# Editing a minibinder against A7UA95

The target is the protein with UniProt accession A7UA95, possibly just one domain of it.

Target sequence: ASLSLLSISDLVPDLQFIFFWMSNAIEILYFIQQKSPAYMQTIELMDDKAGSKESLLSATISANEEAMTILEEVIMYTFQQCVYYITKTLYVVLPGLLDCNPFGTEPSSEQCRRAAGVCVCAVCVMPEAVRRVVSVFQTTSDLLQQYQVHSEIQSQMFAYLFFFTNVSLFNQLIDKGPARGWFQRSRVLQIQASVKILLDWAKGAGHNHLAQKFFAKFCSTVTILASPPQQLSQMSWKALCAEHPSLKPVQLHRILTQYQLMAELGPLPIWQPSSEDEAYIYRTVDLLESFENH

Starting binder: SKVRITIEVEGPPEVAEILAEVIRWLAEEAGAEEVEVRVEDGRVTITITGLSEEFAKYLLEIIKYLAEKYGVKVTYEIEEL

Structure prediction before any mutation:
Amino acid sequence: ASLSLLSISDLVPDLQFIFFWMSNAIEILYFIQQKSPAYMQTIELMDDKAGSKESLLSATISANEEAMTILEEVIMYTFQQCVYYITKTLYVVLPGLLDCNPFGTEPSSEQCRRAAGVCVCAVCVMPEAVRRVVSVFQTTSDLLQQYQVHSEIQSQMFAYLFFFTNVSLFNQLIDKGPARGWFQRSRVLQIQASVKILLDWAKGAGHNHLAQKFFAKFCSTVTILASPPQQLSQMSWKALCAEHPSLKPVQLHRILTQYQLMAELGPLPIWQPSSEDEAYIYRTVDLLESFENH
Amino acid sequence: SKVRITIEVEGPPEVAEILAEVIRWLAEEAGAEEVEVRVEDGRVTITITGLSEEFAKYLLEIIKYLAEKYGVKVTYEIEEL
């Protein structure tokens, strides 16, 4: 069924309010943390006429700790709300990365040409499906900059967005890939090119480390699937595990099974699991990833 | 358009008072024109004047979350200026 695509721009008004209050809570928390030593020093300088200085100091520490706890709860709540709205959009747009052709004639390319030849290269370089995904990440970056959100919180947000992207794409590839033809080599090369566009965005935005860490499973999958048969067939199971530590044995086994089928390398297994992994390659419960990462 | 929010917090006094102070700080950082906190017998009343309606409504969502988390009862009124 055709679904109307959510645009991150439809959610920007709601996100603006959430980022606003999150940023305010962060700034207050930071202010309290920086000023607390000076305030304690002021209490130490107070005249202790009634012998109540220790009681005042203790009460002040307790009140500050409770207030900081409440602020941390506000930051957590608003952060979770931001992530909820952003990932709601990502969930809708991410599957398009698996179906688009970054090398060819996407419908968005026809629209770009029809816009009177004014849009020659800059807009037509990126398929519409990839542009929608990148737009979510870029809009998130713009909002974080607009509200001057602390860099640690920015890193946590992008870490989660890359994790979410990783899980969503990996699970759909594993689940739907055989029926959708996504394991065919020409298709995998198109997927690889689309992923590279997103990874180039992450590098240019200063988030390369986060993408490398949290988007690793899907990227490893695509790397294996895109490998030439002569090269991949010469790699041992242990070498593949060492090169792709983000993949569980059942996941690597499934990917290699699909690769062997699509590359028509015959029915005999090429890659023999290590004795340590042999018990785990059929653990179907471990095949798909959970969106819960606590 | 700008609004006045009146928030009543009922619950354990030390919890209600610390929540009220955090809410005051949030409203002041947001640029509220006036913030008043009044404490009466386990009830804390916070009046915030001068936030835009949409920002004030989301602040109320945050306050409702905190109320549930910390086990206090919150009621509120919004009045357009």

Every structure and outcome below is a computed view of the interface, and none was measured in a lab.

## Helix contacts with target I70 and F17

Round 1. Would L19W be likely to loosen the binder's hold on the target?

Prediction: Unlikely; the hold probably stays about the same. On binder helix 1, leucine and tryptophan both rest against target I70, so the larger ring finds no additional partner. Elsewhere, binder Y65 loses its hydrogen bond to target E73. The starting design remains the current lead.

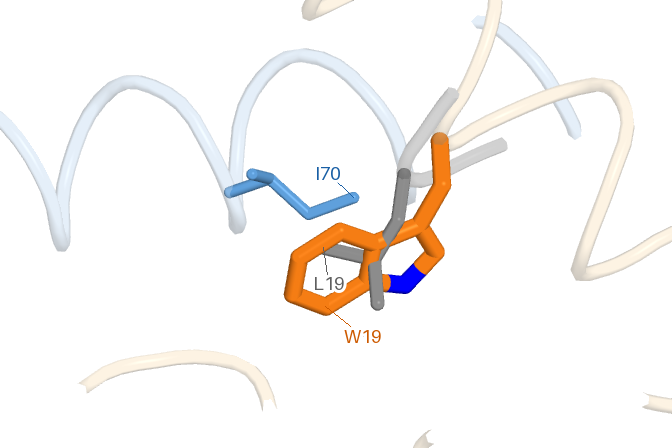
L19W beside target I70, with the old side chain in gray, the new one in orange and the target in blue. Each close-up shows one of several predicted models, with close polar atoms joined by dashes; the text goes by what most predictions agree on, which may be fewer bonds.

Round 2. Is a variant with Y58F and L81K expected to keep, gain or lose binding?

Prediction: It is likely to lose binding. Stripped of its hydroxyl, the ring at position 58 on binder helix 2 still meets target I18 and W21 but trades F17 for Q81. Binder E29 also comes near the like charge of target E27. Binder position 81, in a loop, makes no lasting contact either way. The altered ring packing may be the cost, though the edits are not tested separately. Neither is kept.

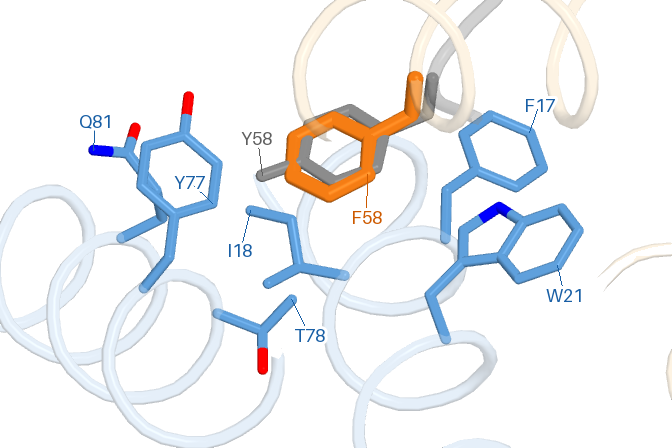
Y58F among target F17, I18, W21, Y77, T78 and Q81.

Round 3. Do E21H and E54R hurt binding?

Prediction: No, they are expected to help a great deal. On binder helix 2, E54 lies against target F17. Arginine preserves that contact and adds a salt bridge to target D14, while binder Y58 gains a hydrogen bond to the same aspartate. Position 21 on binder helix 1 has no steady partner before or after. Swapping a negative charge for a positive one near an acid plausibly explains the gain, but the result belongs to the pair. Both enter the current lead.

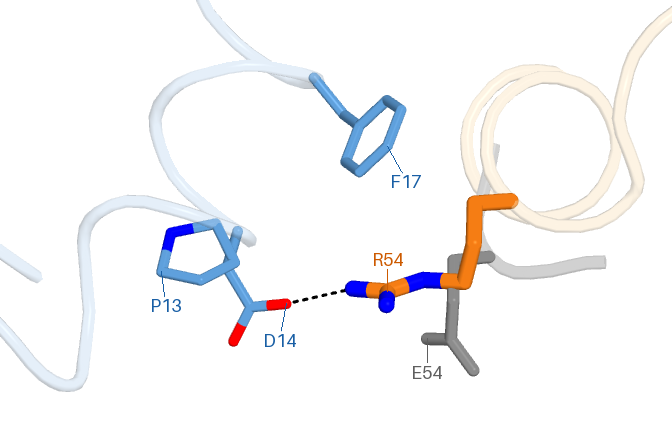
E54R with target P13, D14 and F17.

## The nonpolar face of helix 1

Round 4. Would L19F, V22I, W25S and E29F together be likely to compromise the hold?

Prediction: Yes, probably severely. In the current lead, these binder positions cover a mostly nonpolar stretch that includes target I28, I32, A67, I70 and L71. The variant cannot be placed reliably on the target, so its contacts are unknown. Serine may leave a gap where tryptophan sat, or the larger neighbors may crowd the surface. All four edits are dropped.

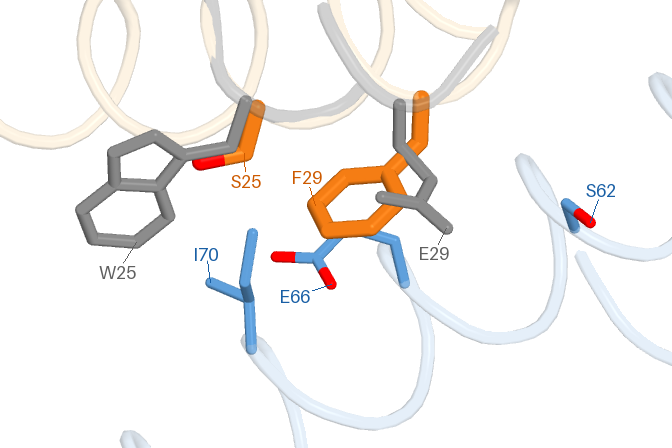
W25S and E29F, with the old binder overlaid on the new pose and target S62, E66 and I70 drawn.

## Around target W21 and the interface margins

Round 5. Should we expect H21Q, F55M, E61T and L81K to preserve, strengthen or weaken binding?

Prediction: They are likely to strengthen it slightly. On binder helix 2, methionine retains the contacts of F55 with target F17 and F20, and it also settles against target W21, keeping the backbone hydrogen bond there. Binder T61 rests on target Y77, which glutamate only grazed. Binder positions 21 and 81 stay off the interface. A flexible methionine may fit the aromatic cluster better, though its share is not isolated. All four edits carry forward.

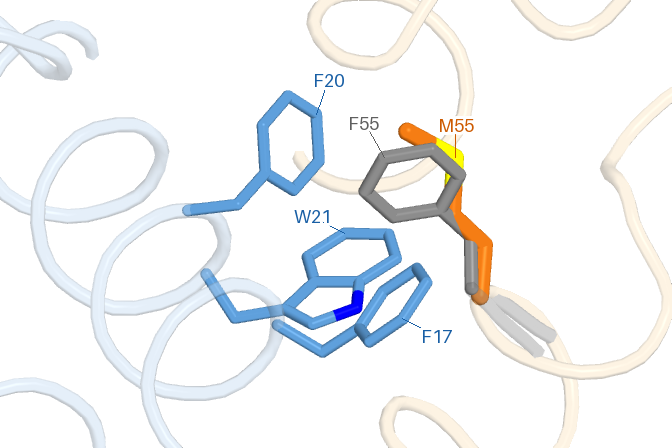
F55M beside target F17, F20 and W21.

Round 6. Does Y58S hurt binding?

Prediction: No, modelled binding is essentially unchanged. The binder's tyrosine touches target D14, F17 and I18 and hydrogen-bonds to D14. Serine keeps the F17 contact and hydrogen-bonds to target W21 instead. That bond, which phenylalanine's side chain could not make in round 2, may offset the missing ring. The current lead retains Y58.

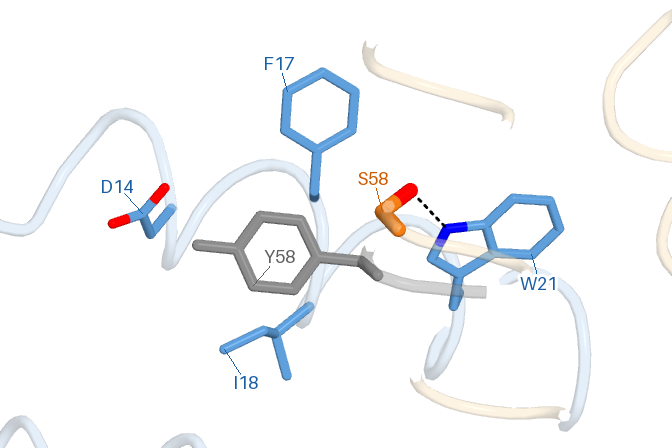
Y58S with target D14, F17, I18 and W21.

Round 7. Is V15I likely to weaken the binder's grip?

Prediction: Probably not; the grip should stay much the same. Neither side chain at this spot on binder helix 1 keeps in touch with the target, so the extra carbon apparently has nothing to offer the interface. Valine stays.

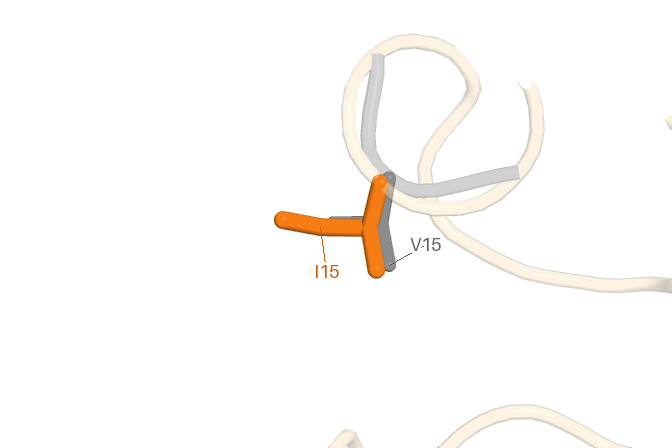
V15I, with no target residue near enough to draw.

Round 8. Is the L59F variant expected to keep, gain or lose binding?

Prediction: It is likely to keep it. From binder helix 2, both leucine and phenylalanine lean on target W21, while a few contacts shift elsewhere. Nonpolar coverage seems sufficient here, with no evident bonus for a ring. The edit is set aside.

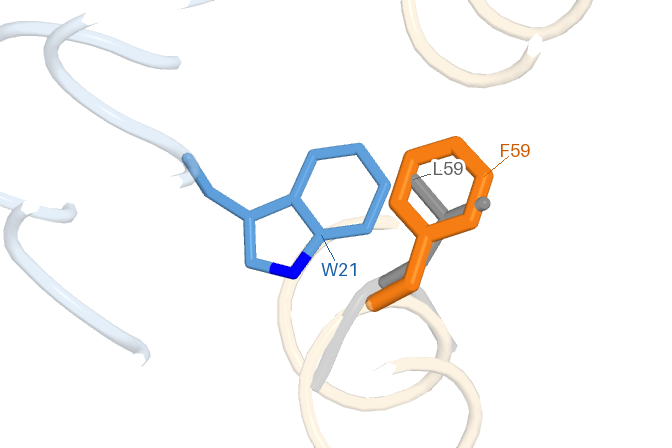
L59F next to target W21.

Round 9. Does E17D harm binding?

Prediction: No, binding is expected to hold level. The edit shortens an acidic side chain on binder helix 1 while preserving its charge, and neither version has a stable target partner. The current lead is unchanged.

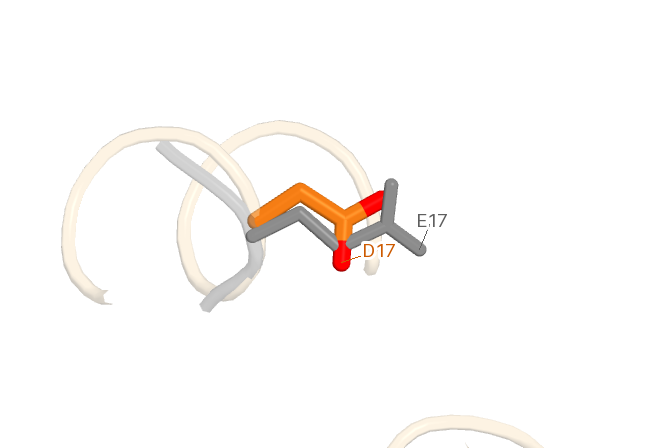
E17D, with no target residue close enough to show.

## Along target I70, V74 and Y77

Round 10. Would L19I and T61K be likely to compromise the hold?

Prediction: Unlikely; the hold would probably tighten a little. Binder L19 and T61 sit against target I70 and Y77, respectively. Afterward, isoleucine only brushes I70, and lysine just reaches target Y77 and Y85. Binder E29 also lies near the like-charged target E27. These contacts do not explain the gain. Both edits join the current lead.

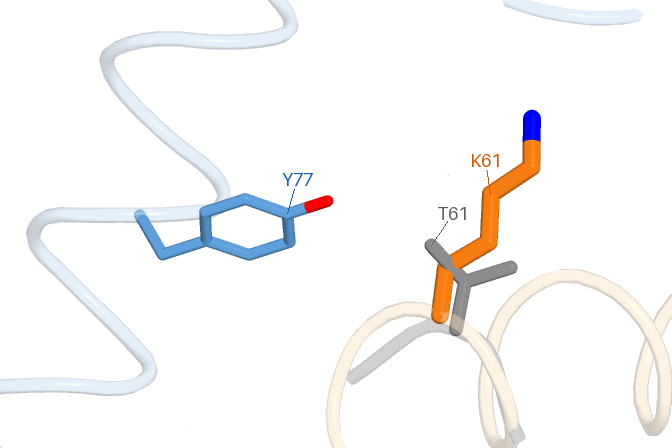
T61K beside target Y77.

Round 11. With K61I and L66H, is binding expected to hold, rise or fall?

Prediction: It is likely to fall sharply. In the current lead, K61 only skims the target, whereas L66, also on helix 2, nestles against target I70 and V74. No dependable bound arrangement emerges for the variant. Burying a polar histidine against two nonpolar side chains is a plausible cause, although K61I cannot be ruled out. Both edits are discarded.

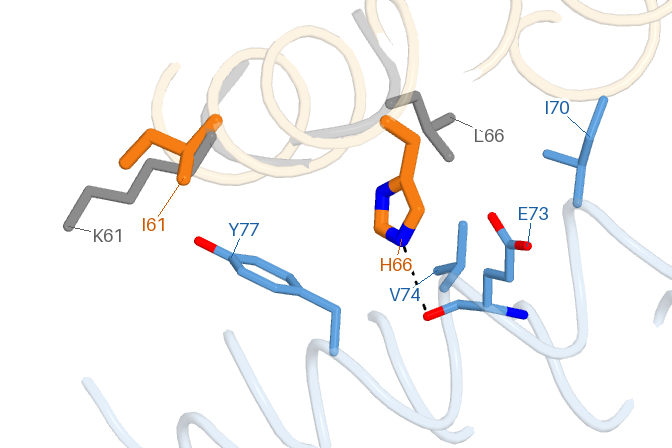
L66H and K61I with target I70, E73, V74 and Y77.

## The polar rim and outward-facing positions

Round 12. Does E29N hurt binding?

Prediction: No, computed binding hardly moves. On binder helix 1, glutamate lies against target N24 and I28, close to the negative target E27. Asparagine keeps the packing, removes the like-charge pairing and hydrogen-bonds to N24 and E27. Those bonds may merely replace bonds to water, or be offset by losses elsewhere, such as binder V22 leaving target L71. The current lead keeps E29.

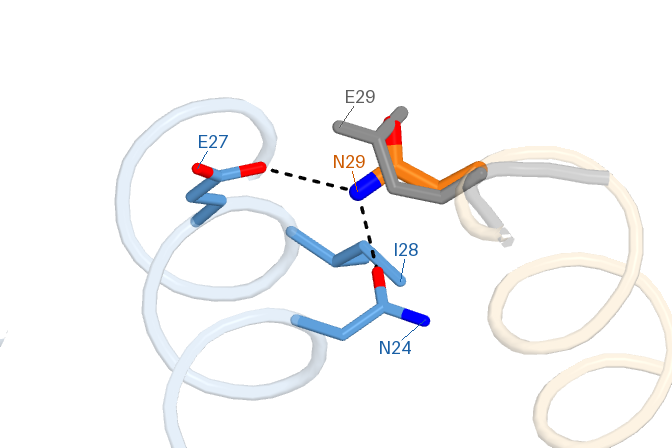
E29N with target N24, E27 and I28.

Round 13. Would E53K, I63L and K81L be likely to loosen the hold?

Prediction: Unlikely; it probably stays about where it is. None of these binder positions engages the target steadily, before or after. Elsewhere, binder R54 loses its salt bridge to target D14, and binder E29 is no longer close to target E27. The two effects may cancel, or the bridge may matter less than round 3 suggests. The edits are not adopted.

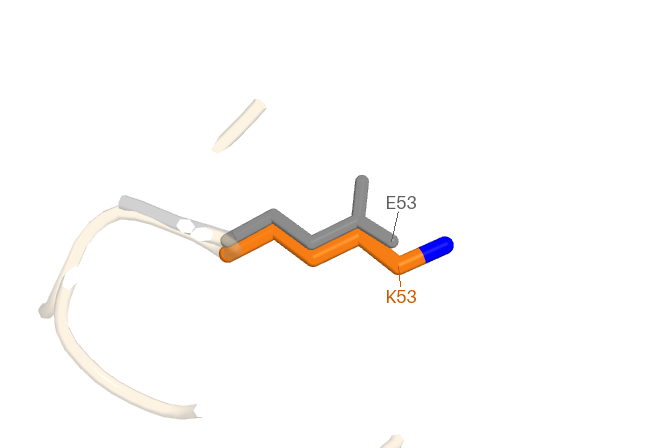
E53K, with no target residue within drawing range.

Round 14. Should a variant with I19L, Q21H and K61E keep, gain or lose binding?

Prediction: It is likely to keep it. Binder L19 restores fuller contact with target I70, binder position 21 still lacks a partner, and binder E61 grazes target Y77 much as lysine does. Even a charge reversal seems tolerated in this combination. The current lead stands.

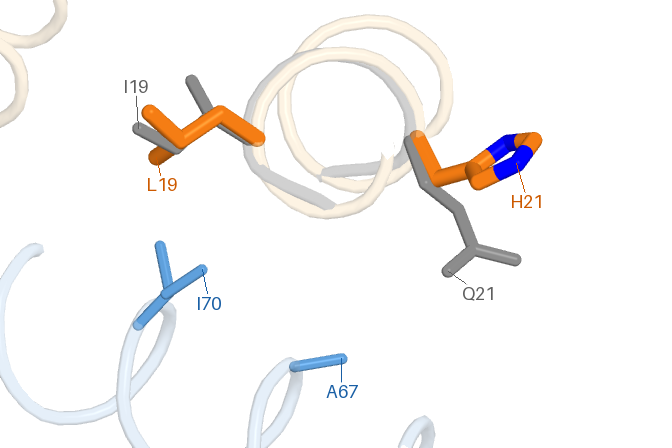
I19L and Q21H with target A67 and I70.

## The whole interface

The best design comes from round 10 and differs from the start by L19I, E21Q, E54R, F55M, E61K and L81K. Its interface is confidently modelled, and it is predicted to bind far better than the starting binder.

Final binder: SKVRITIEVEGPPEVAEIIAQVIRWLAEEAGAEEVEVRVEDGRVTITITGLSERMAKYLLKIIKYLAEKYGVKVTYEIEEK

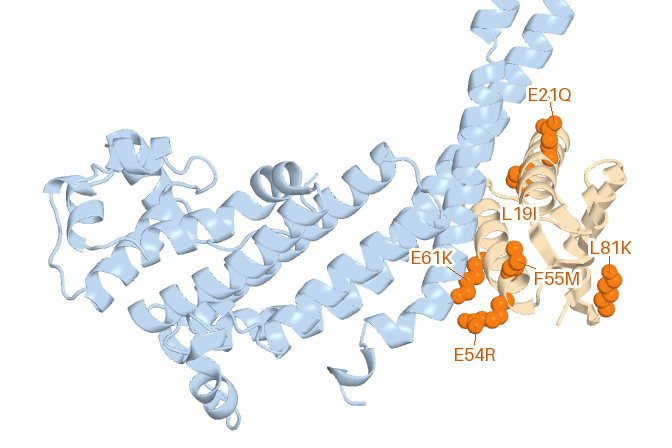
The final complex, with the target in pale blue, the binder in pale orange and side chains that differ from the start as orange spheres.

The predictions favor a broad nonpolar face spanning both binder helices. On helix 1, I18, V22, W25 and L26 cover the surface around target I28, A67 and I70. Binder A30, L51, M55, L59 and I62 surround target W21, and binder L66 covers target I70 and V74. Hydrophobic side chains suit these positions, though extra bulk alone brings no predicted benefit at binder position 59 or the more peripheral 19.

At the edges, the favored design offers partners to the target's acids: binder R54 and Y58 for target D14, and binder Y65 and K69 for target E73. Arginine at 54 arrives, alongside E21H, with the largest predicted gain. Binder position 58 accepts tyrosine or serine, both hydroxyl bearers, and position 29 accepts glutamate or asparagine.

The predictions argue against remodelling the helix 1 face in a way that removes W25, against a polar residue at binder position 66 and, less strongly, against phenylalanine at 58. Each warning comes from combined edits, but together they favor preserving the nonpolar center and matching charges around it.